Nanobody design against a putative pterin-4-alpha-carbinolamine dehydratase

Target, a putative pterin-4-alpha-carbinolamine dehydratase from Flavobacteriales: MYHLEDFKTKVKALNLNWEYKNNGIYKEFILNDFKEALSFMNQVGELAEIQNHHPKWTNLYNKVQIYLTTHDFNGITDKDFNLALGIDQIFSKL

Starting nanobody, numbered sequentially rather than by an antibody scheme: QVQLVESGGGSVQAGGSLRLSCAASGSTVSDLYMGWYRQAPGKQRELVAAIIFKGNTIYADFVKGRFTISRDNAKNTVYLQMNSLKPEDTAVYYCKAIEFGTRRNLPILHYWGQGTQVTVSS

All structures and effects described here come from computation, and none from experiment.

1. The first candidate changes the binder at Ile52Gly in CDR2 and Arg104Tyr in CDR3. Ile52 grazes target Gln51, Asn82, Leu85 and Gly86, while Arg104 rests against target Glu36. Predicted binding is essentially unchanged, so the starting design remains the current lead. Neither new residue keeps a lasting contact, and binder Tyr33 gains a hydrogen bond to target Gln51. The old side chains may contribute little, or this bond may offset their loss.

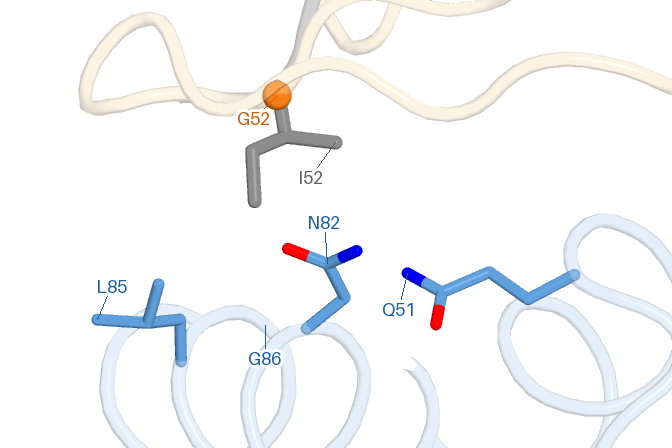
Ile52Gly near target Gln51, Asn82, Leu85 and Gly86, with the old side chain gray, the new one orange and target residues blue. Here and below, any dashes link polar atoms that lie close in one sampled model; the description keeps to bonds found in a majority of the models.

2. Gly101Val is paired with Arg104Tyr in the binder's CDR3. Gly101 hydrogen-bonds through its backbone to target Gln43, and Arg104 touches target Glu36. Predicted binding stays about level, and neither change is kept. Val101 retains the bond and also leans on Gln43, while Tyr104 lies against target Lys35 and Glu36. A backbone bond needs no particular side chain, which may explain why valine is tolerated.

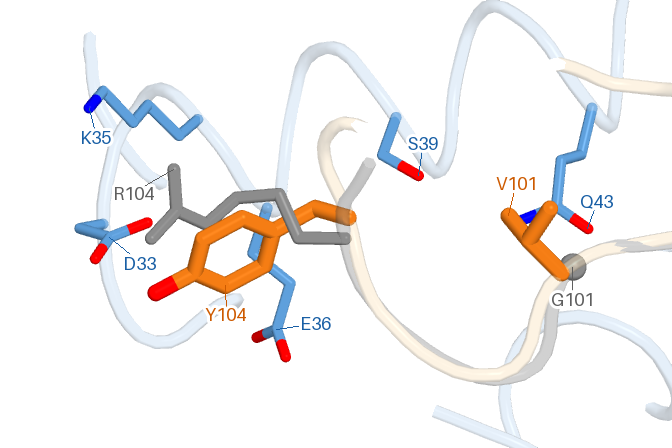
Arg104Tyr and Gly101Val with target Lys35, Glu36, Ser39 and Gln43.

3. This candidate carries Phe100Gln and Arg104His in CDR3. Binder Phe100 sits among target Gln43, Glu46, Leu47 and Ile90, and Arg104 meets target Glu36. The pair reduces predicted binding and is dropped. The binder cannot be placed reliably, so its new contacts are unknown. Losing a hydrophobic ring beside leucine and isoleucine is a plausible cause, though this candidate does not separate the changes.

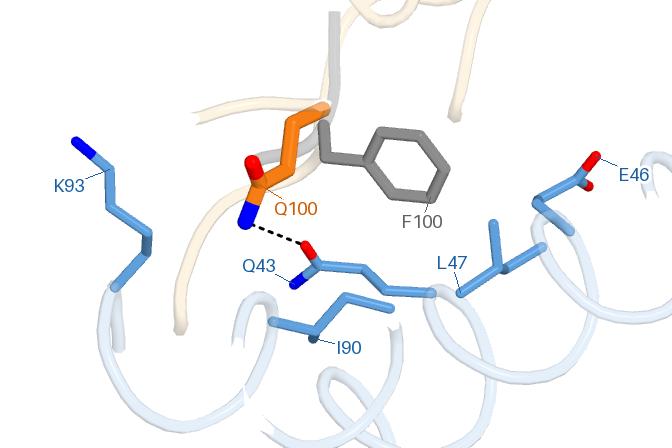
Phe100Gln with target Gln43, Glu46, Leu47, Ile90 and Lys93.

4. Tyr33Val replaces a binder CDR1 ring that lies against target Leu47 and Ile50. Predicted binding is improved, and this candidate becomes the current lead. Val33 only brushes Ile50, but binder Ile52 now rests on target Gln51, and binder Leu106 contacts target Lys35 and makes a backbone hydrogen bond to target Ser39. Removing the bulky ring probably lets the other loops settle closer.

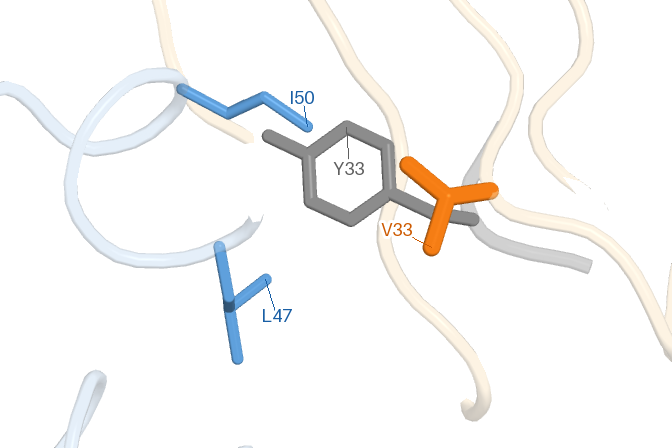
Tyr33Val beside target Leu47 and Ile50.

5. Arg103Ser shortens a binder CDR3 residue that touches target Leu94 and shares a backbone-to-backbone hydrogen bond with target Lys93. Predicted binding is about the same, and arginine stays. Serine preserves both interactions, suggesting that neither needs a long, charged side chain in this arrangement.

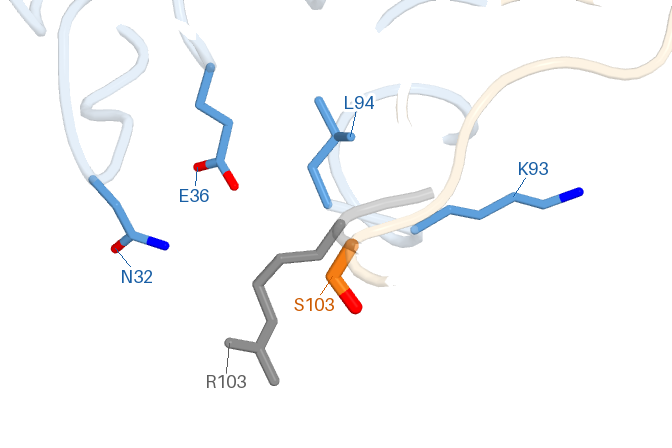
Arg103Ser with target Asn32, Glu36, Lys93 and Leu94.

6. In the binder's CDR2, Ile58Leu moves the branch point of a side chain touching target Gln51. With predicted binding effectively unchanged, the current lead stands. Leu58 keeps that contact, binder His110 gains one with target Glu46, and binder Leu106 loses its bond to target Ser39. The two similar aliphatic residues appear interchangeable here.

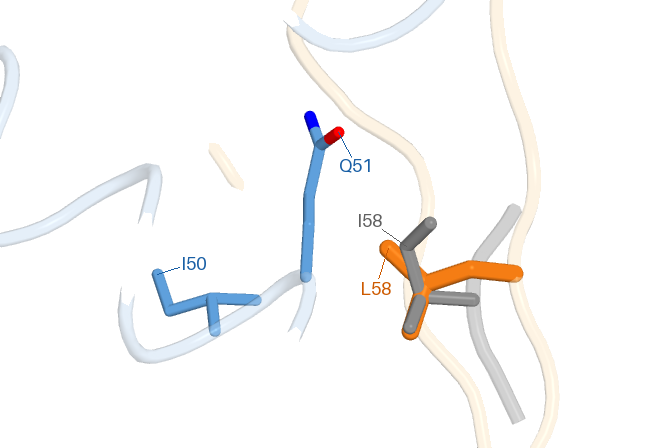
Ile58Leu beside target Ile50 and Gln51.

7. Val33Pro alters the binder CDR1 position that lightly touches target Ile50. Predicted binding shows no clear shift, so valine is retained. Pro33 has no persistent target contact. Binder Lys54 reaches target Leu85, while target Glu46 gains a salt bridge with binder Lys96 and contacts binder Ile98 in place of Phe100. The result fits the idea that compactness at position 33 matters more than direct contact.

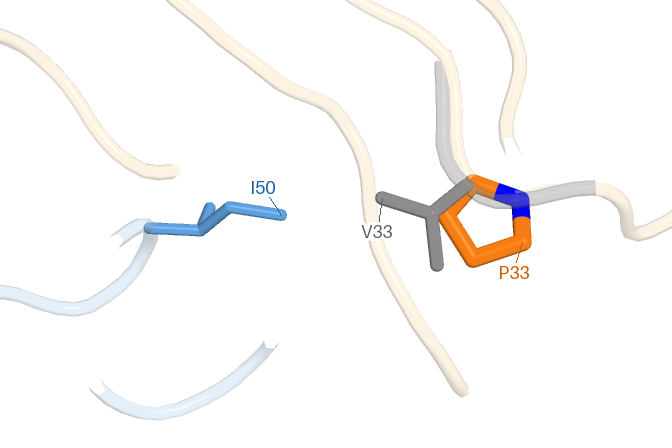
Val33Pro near target Ile50.

8. The binder receives Asn56Ser in CDR2 and Phe100Trp in CDR3. Asn56 skims target Asn82 and Leu85, and Phe100 nestles against target Gln43, Glu46 and Ile90. Predicted binding is sharply reduced, and the candidate is discarded. No dependable bound arrangement emerges. Tryptophan may be too large for the space phenylalanine fills, although an effect of Ser56 cannot be excluded.

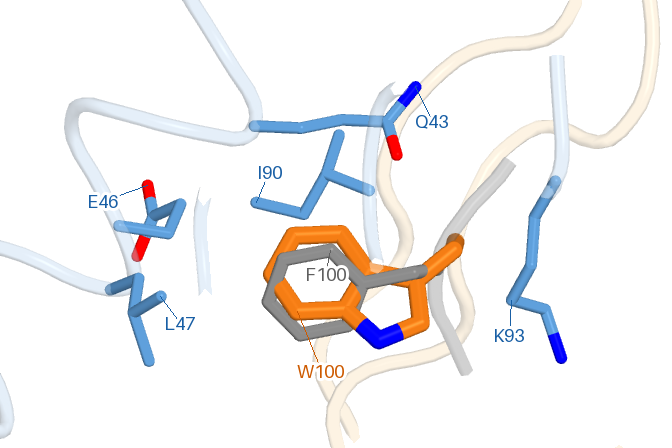
Phe100Trp with target Gln43, Glu46, Leu47, Ile90 and Lys93.

9. Pro107Gly changes a binder CDR3 residue that has no lasting contact with the target. The change improves predicted binding and joins the current lead. Gly107 makes no stable contact either, and binder Phe53 loses touch with target Gly86, so the contacts do not explain the gain. Glycine may allow the loop a backbone shape that proline's ring forbids.

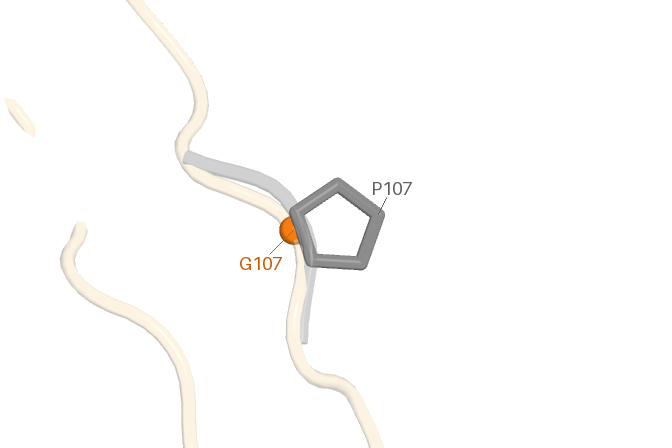
Pro107Gly, with no target residue close enough to be drawn.

10. Ile58Val in CDR2 comes with His110Tyr in CDR3. Binder Ile58 rests on target Gln51, and binder His110 just reaches target Glu46. Predicted binding is improved, and both changes are carried forward. Val58 keeps its contact, while Tyr110 lies against Glu46 and hydrogen-bonds to it. Binder Ile98 also meets Glu46, and binder Phe53 picks up target Leu47 and Gly86. Tyrosine's longer reach and hydroxyl suit a carboxylate and may account for the gain, but neither change is tested alone.

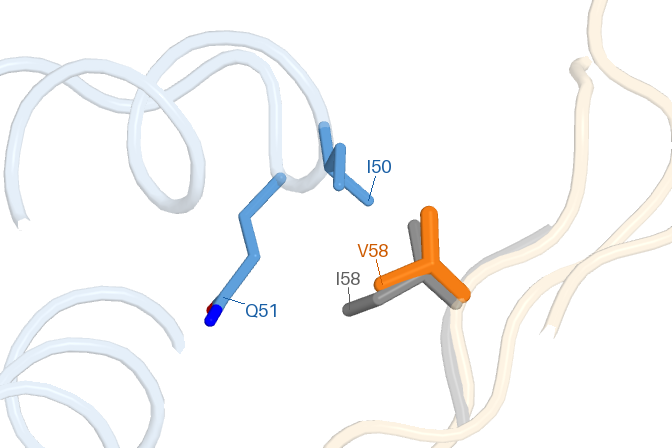
Ile58Val beside target Ile50 and Gln51.

11. This candidate combines Lys54Val in CDR2 with Leu109Tyr in CDR3. Neither outgoing binder residue touches the target consistently. The result is improved predicted binding, making this the current lead. Val54 settles against target Leu85 and Gln89, whereas Tyr109 finds no regular partner. Binder Arg103 now contacts target Glu36, binder Ile108 contacts target Asn42, and the backbone of binder Gly107 bonds to target Gln43. The binder's backbone bonds to target Lys93 and Ser39 are lost. A small hydrophobic residue beside Leu85 is a plausible benefit, although Tyr109 could act indirectly on CDR3.

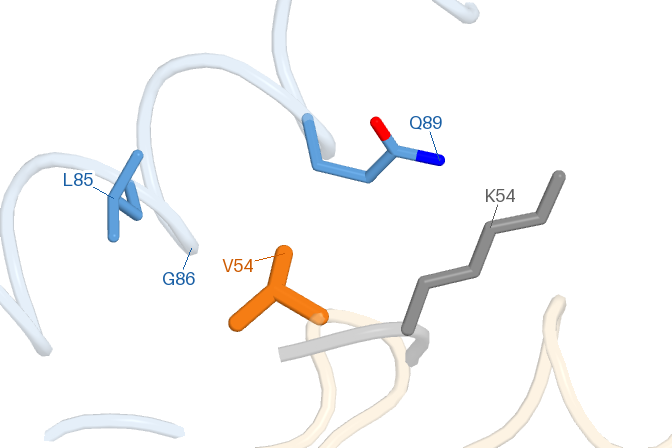
Lys54Val with target Leu85, Gly86 and Gln89.

12. Phe100Gln is now made alone, replacing the binder CDR3 ring that contacts target Gln43, Glu46 and Ile90. Predicted binding is greatly reduced, and phenylalanine stays. Gln100 holds only Gln43. Binder Ile98 leaves Glu46 and binder Gly107 loses its bond to Gln43, though binder Leu106 regains its bond to target Ser39. A flexible polar amide probably cannot replace the ring against Ile90. Taken with the tryptophan candidate, this suggests that both hydrophobicity and size matter.

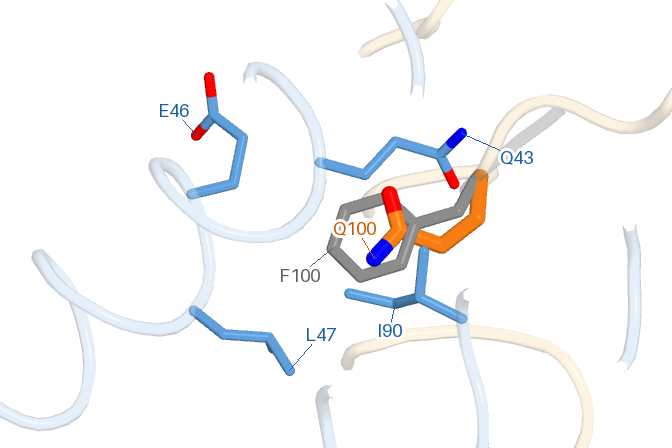
Phe100Gln with target Gln43, Glu46, Leu47 and Ile90.

13. Arg103Ser and Tyr110His both fall in the binder's CDR3. In the current lead, Arg103 lies along target Glu36 and Leu94, forming a salt bridge with the former and a hydrogen bond to the latter's backbone. Tyr110 touches and hydrogen-bonds to target Glu46. Together the changes reduce predicted binding, and neither is kept. Ser103 only skims target Glu36, Lys93 and Leu94, and His110 scarcely reaches Glu46. Weaker engagement of either glutamate could be responsible. Serine's tolerance in candidate 5 does not settle which, since Arg103 has no salt bridge to lose in that design.

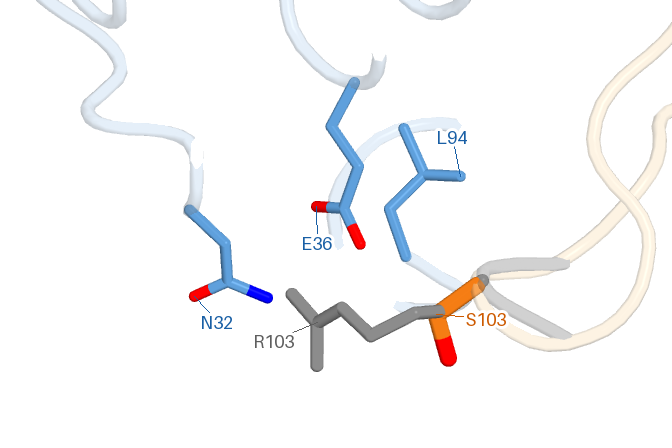
Arg103Ser with target Asn32, Glu36 and Leu94.

14. Thr28Ser in CDR1 accompanies Ile52Thr in CDR2. Binder Thr28 has no regular target partner, while binder Ile52 rests against target Leu47 and Gln51. Predicted binding is practically unchanged, and the current lead is retained. Ser28 remains free, and Thr52 keeps isoleucine's contacts. Binder Val33 meets target Ile50 and binder Asn56 bonds to target Asn82, but binder Val58 and Ile98 lose target Gln51 and Glu46, respectively. As with glycine earlier, position 52 seems permissive.

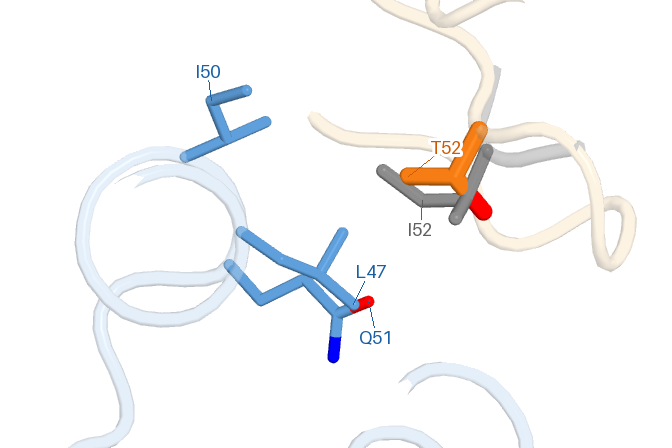
Ile52Thr with target Leu47, Ile50 and Gln51.

15. Ile108Met swaps a branched side chain for an unbranched one in the binder's CDR3, where Ile108 contacts target Asn42, Gln43 and Glu46. Predicted binding is reduced, so isoleucine remains. Met108 touches the same residues, but the binder loses contacts from Phe53 to target Gly86 and from Arg103 to target Glu36, along with the Gly107 bond to target Gln43. Backbone bonds to target Lys93 and Ser39 return. The stiffer isoleucine may hold the loop in a more favorable position.

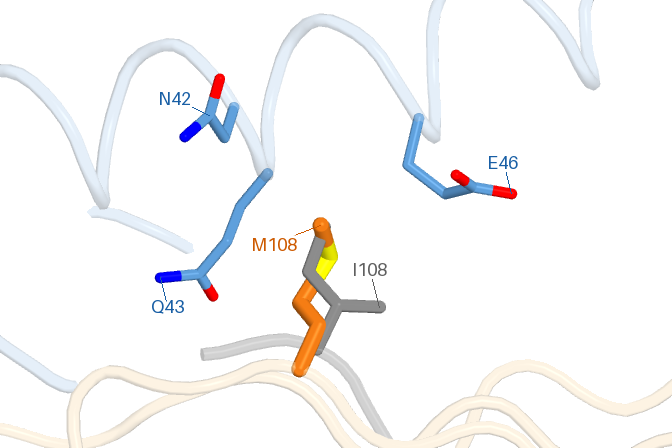
Ile108Met with target Asn42, Gln43 and Glu46.

16. Phe53Ile in CDR2 is combined with Ile98Arg in CDR3. Binder Phe53 covers target Gly86, Gln89 and Ile90, and binder Ile98 touches target Glu46. This candidate has reduced predicted binding and is set aside. Ile53 reaches only Gln89, while Arg98 contacts target Glu46 and Ile50 and forms a salt bridge with the glutamate. Binder Asn56 gains a bond to target Asn82, and binder Ile108 loses target Asn42. The lost aromatic coverage may outweigh the salt bridge, or arginine may itself crowd the site.

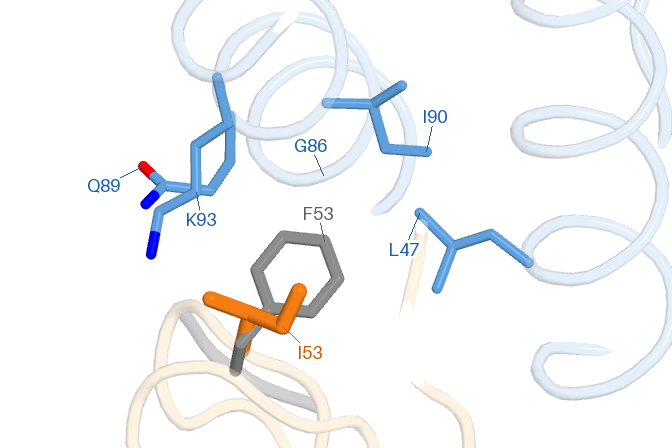
Phe53Ile with target Leu47, Gly86, Gln89, Ile90 and Lys93.

The best design overall is candidate 11, which carries Tyr33Val, Lys54Val, Ile58Val, Pro107Gly, Leu109Tyr and His110Tyr. Its predicted binding is greatly improved over the start, and its interface is modelled with confidence.

Final nanobody: QVQLVESGGGSVQAGGSLRLSCAASGSTVSDLVMGWYRQAPGKQRELVAAIIFVGNTVYADFVKGRFTISRDNAKNTVYLQMNSLKPEDTAVYYCKAIEFGTRRNLGIYYYWGQGTQVTVSS

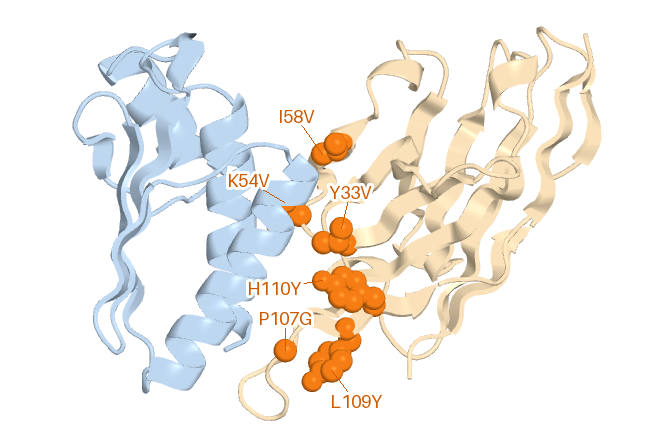
The whole final complex, with the target pale blue, the binder pale orange and side chains that differ from the start as orange spheres.

For this target, the predictions favor a binder that lays well-fitted hydrophobic side chains across the helices. The clearest preference is for binder Phe100, against target Gln43, Glu46 and Ile90, with branched Ile108 nearby. In CDR2, the favored design has aromatic Phe53 over target Gly86, Gln89 and Ile90, and small, hydrophobic Val54 beside target Leu85. Around this core it supplies polar partners for acidic residues: binder Tyr110 for target Glu46 and binder Arg103 for target Glu36. Support for these choices at 53, 54, 103 and 110 comes from paired changes and is less certain.

The predictions also favor a compact residue at binder position 33 and glycine at 107, whose backbone joins that of Gly101 in bonding to target Gln43. Binder positions 52 and 58 accept some variation. The changes to avoid are glutamine at 100 and methionine at 108, and probably also tryptophan at 100, along with the pairing of Phe53Ile with Ile98Arg.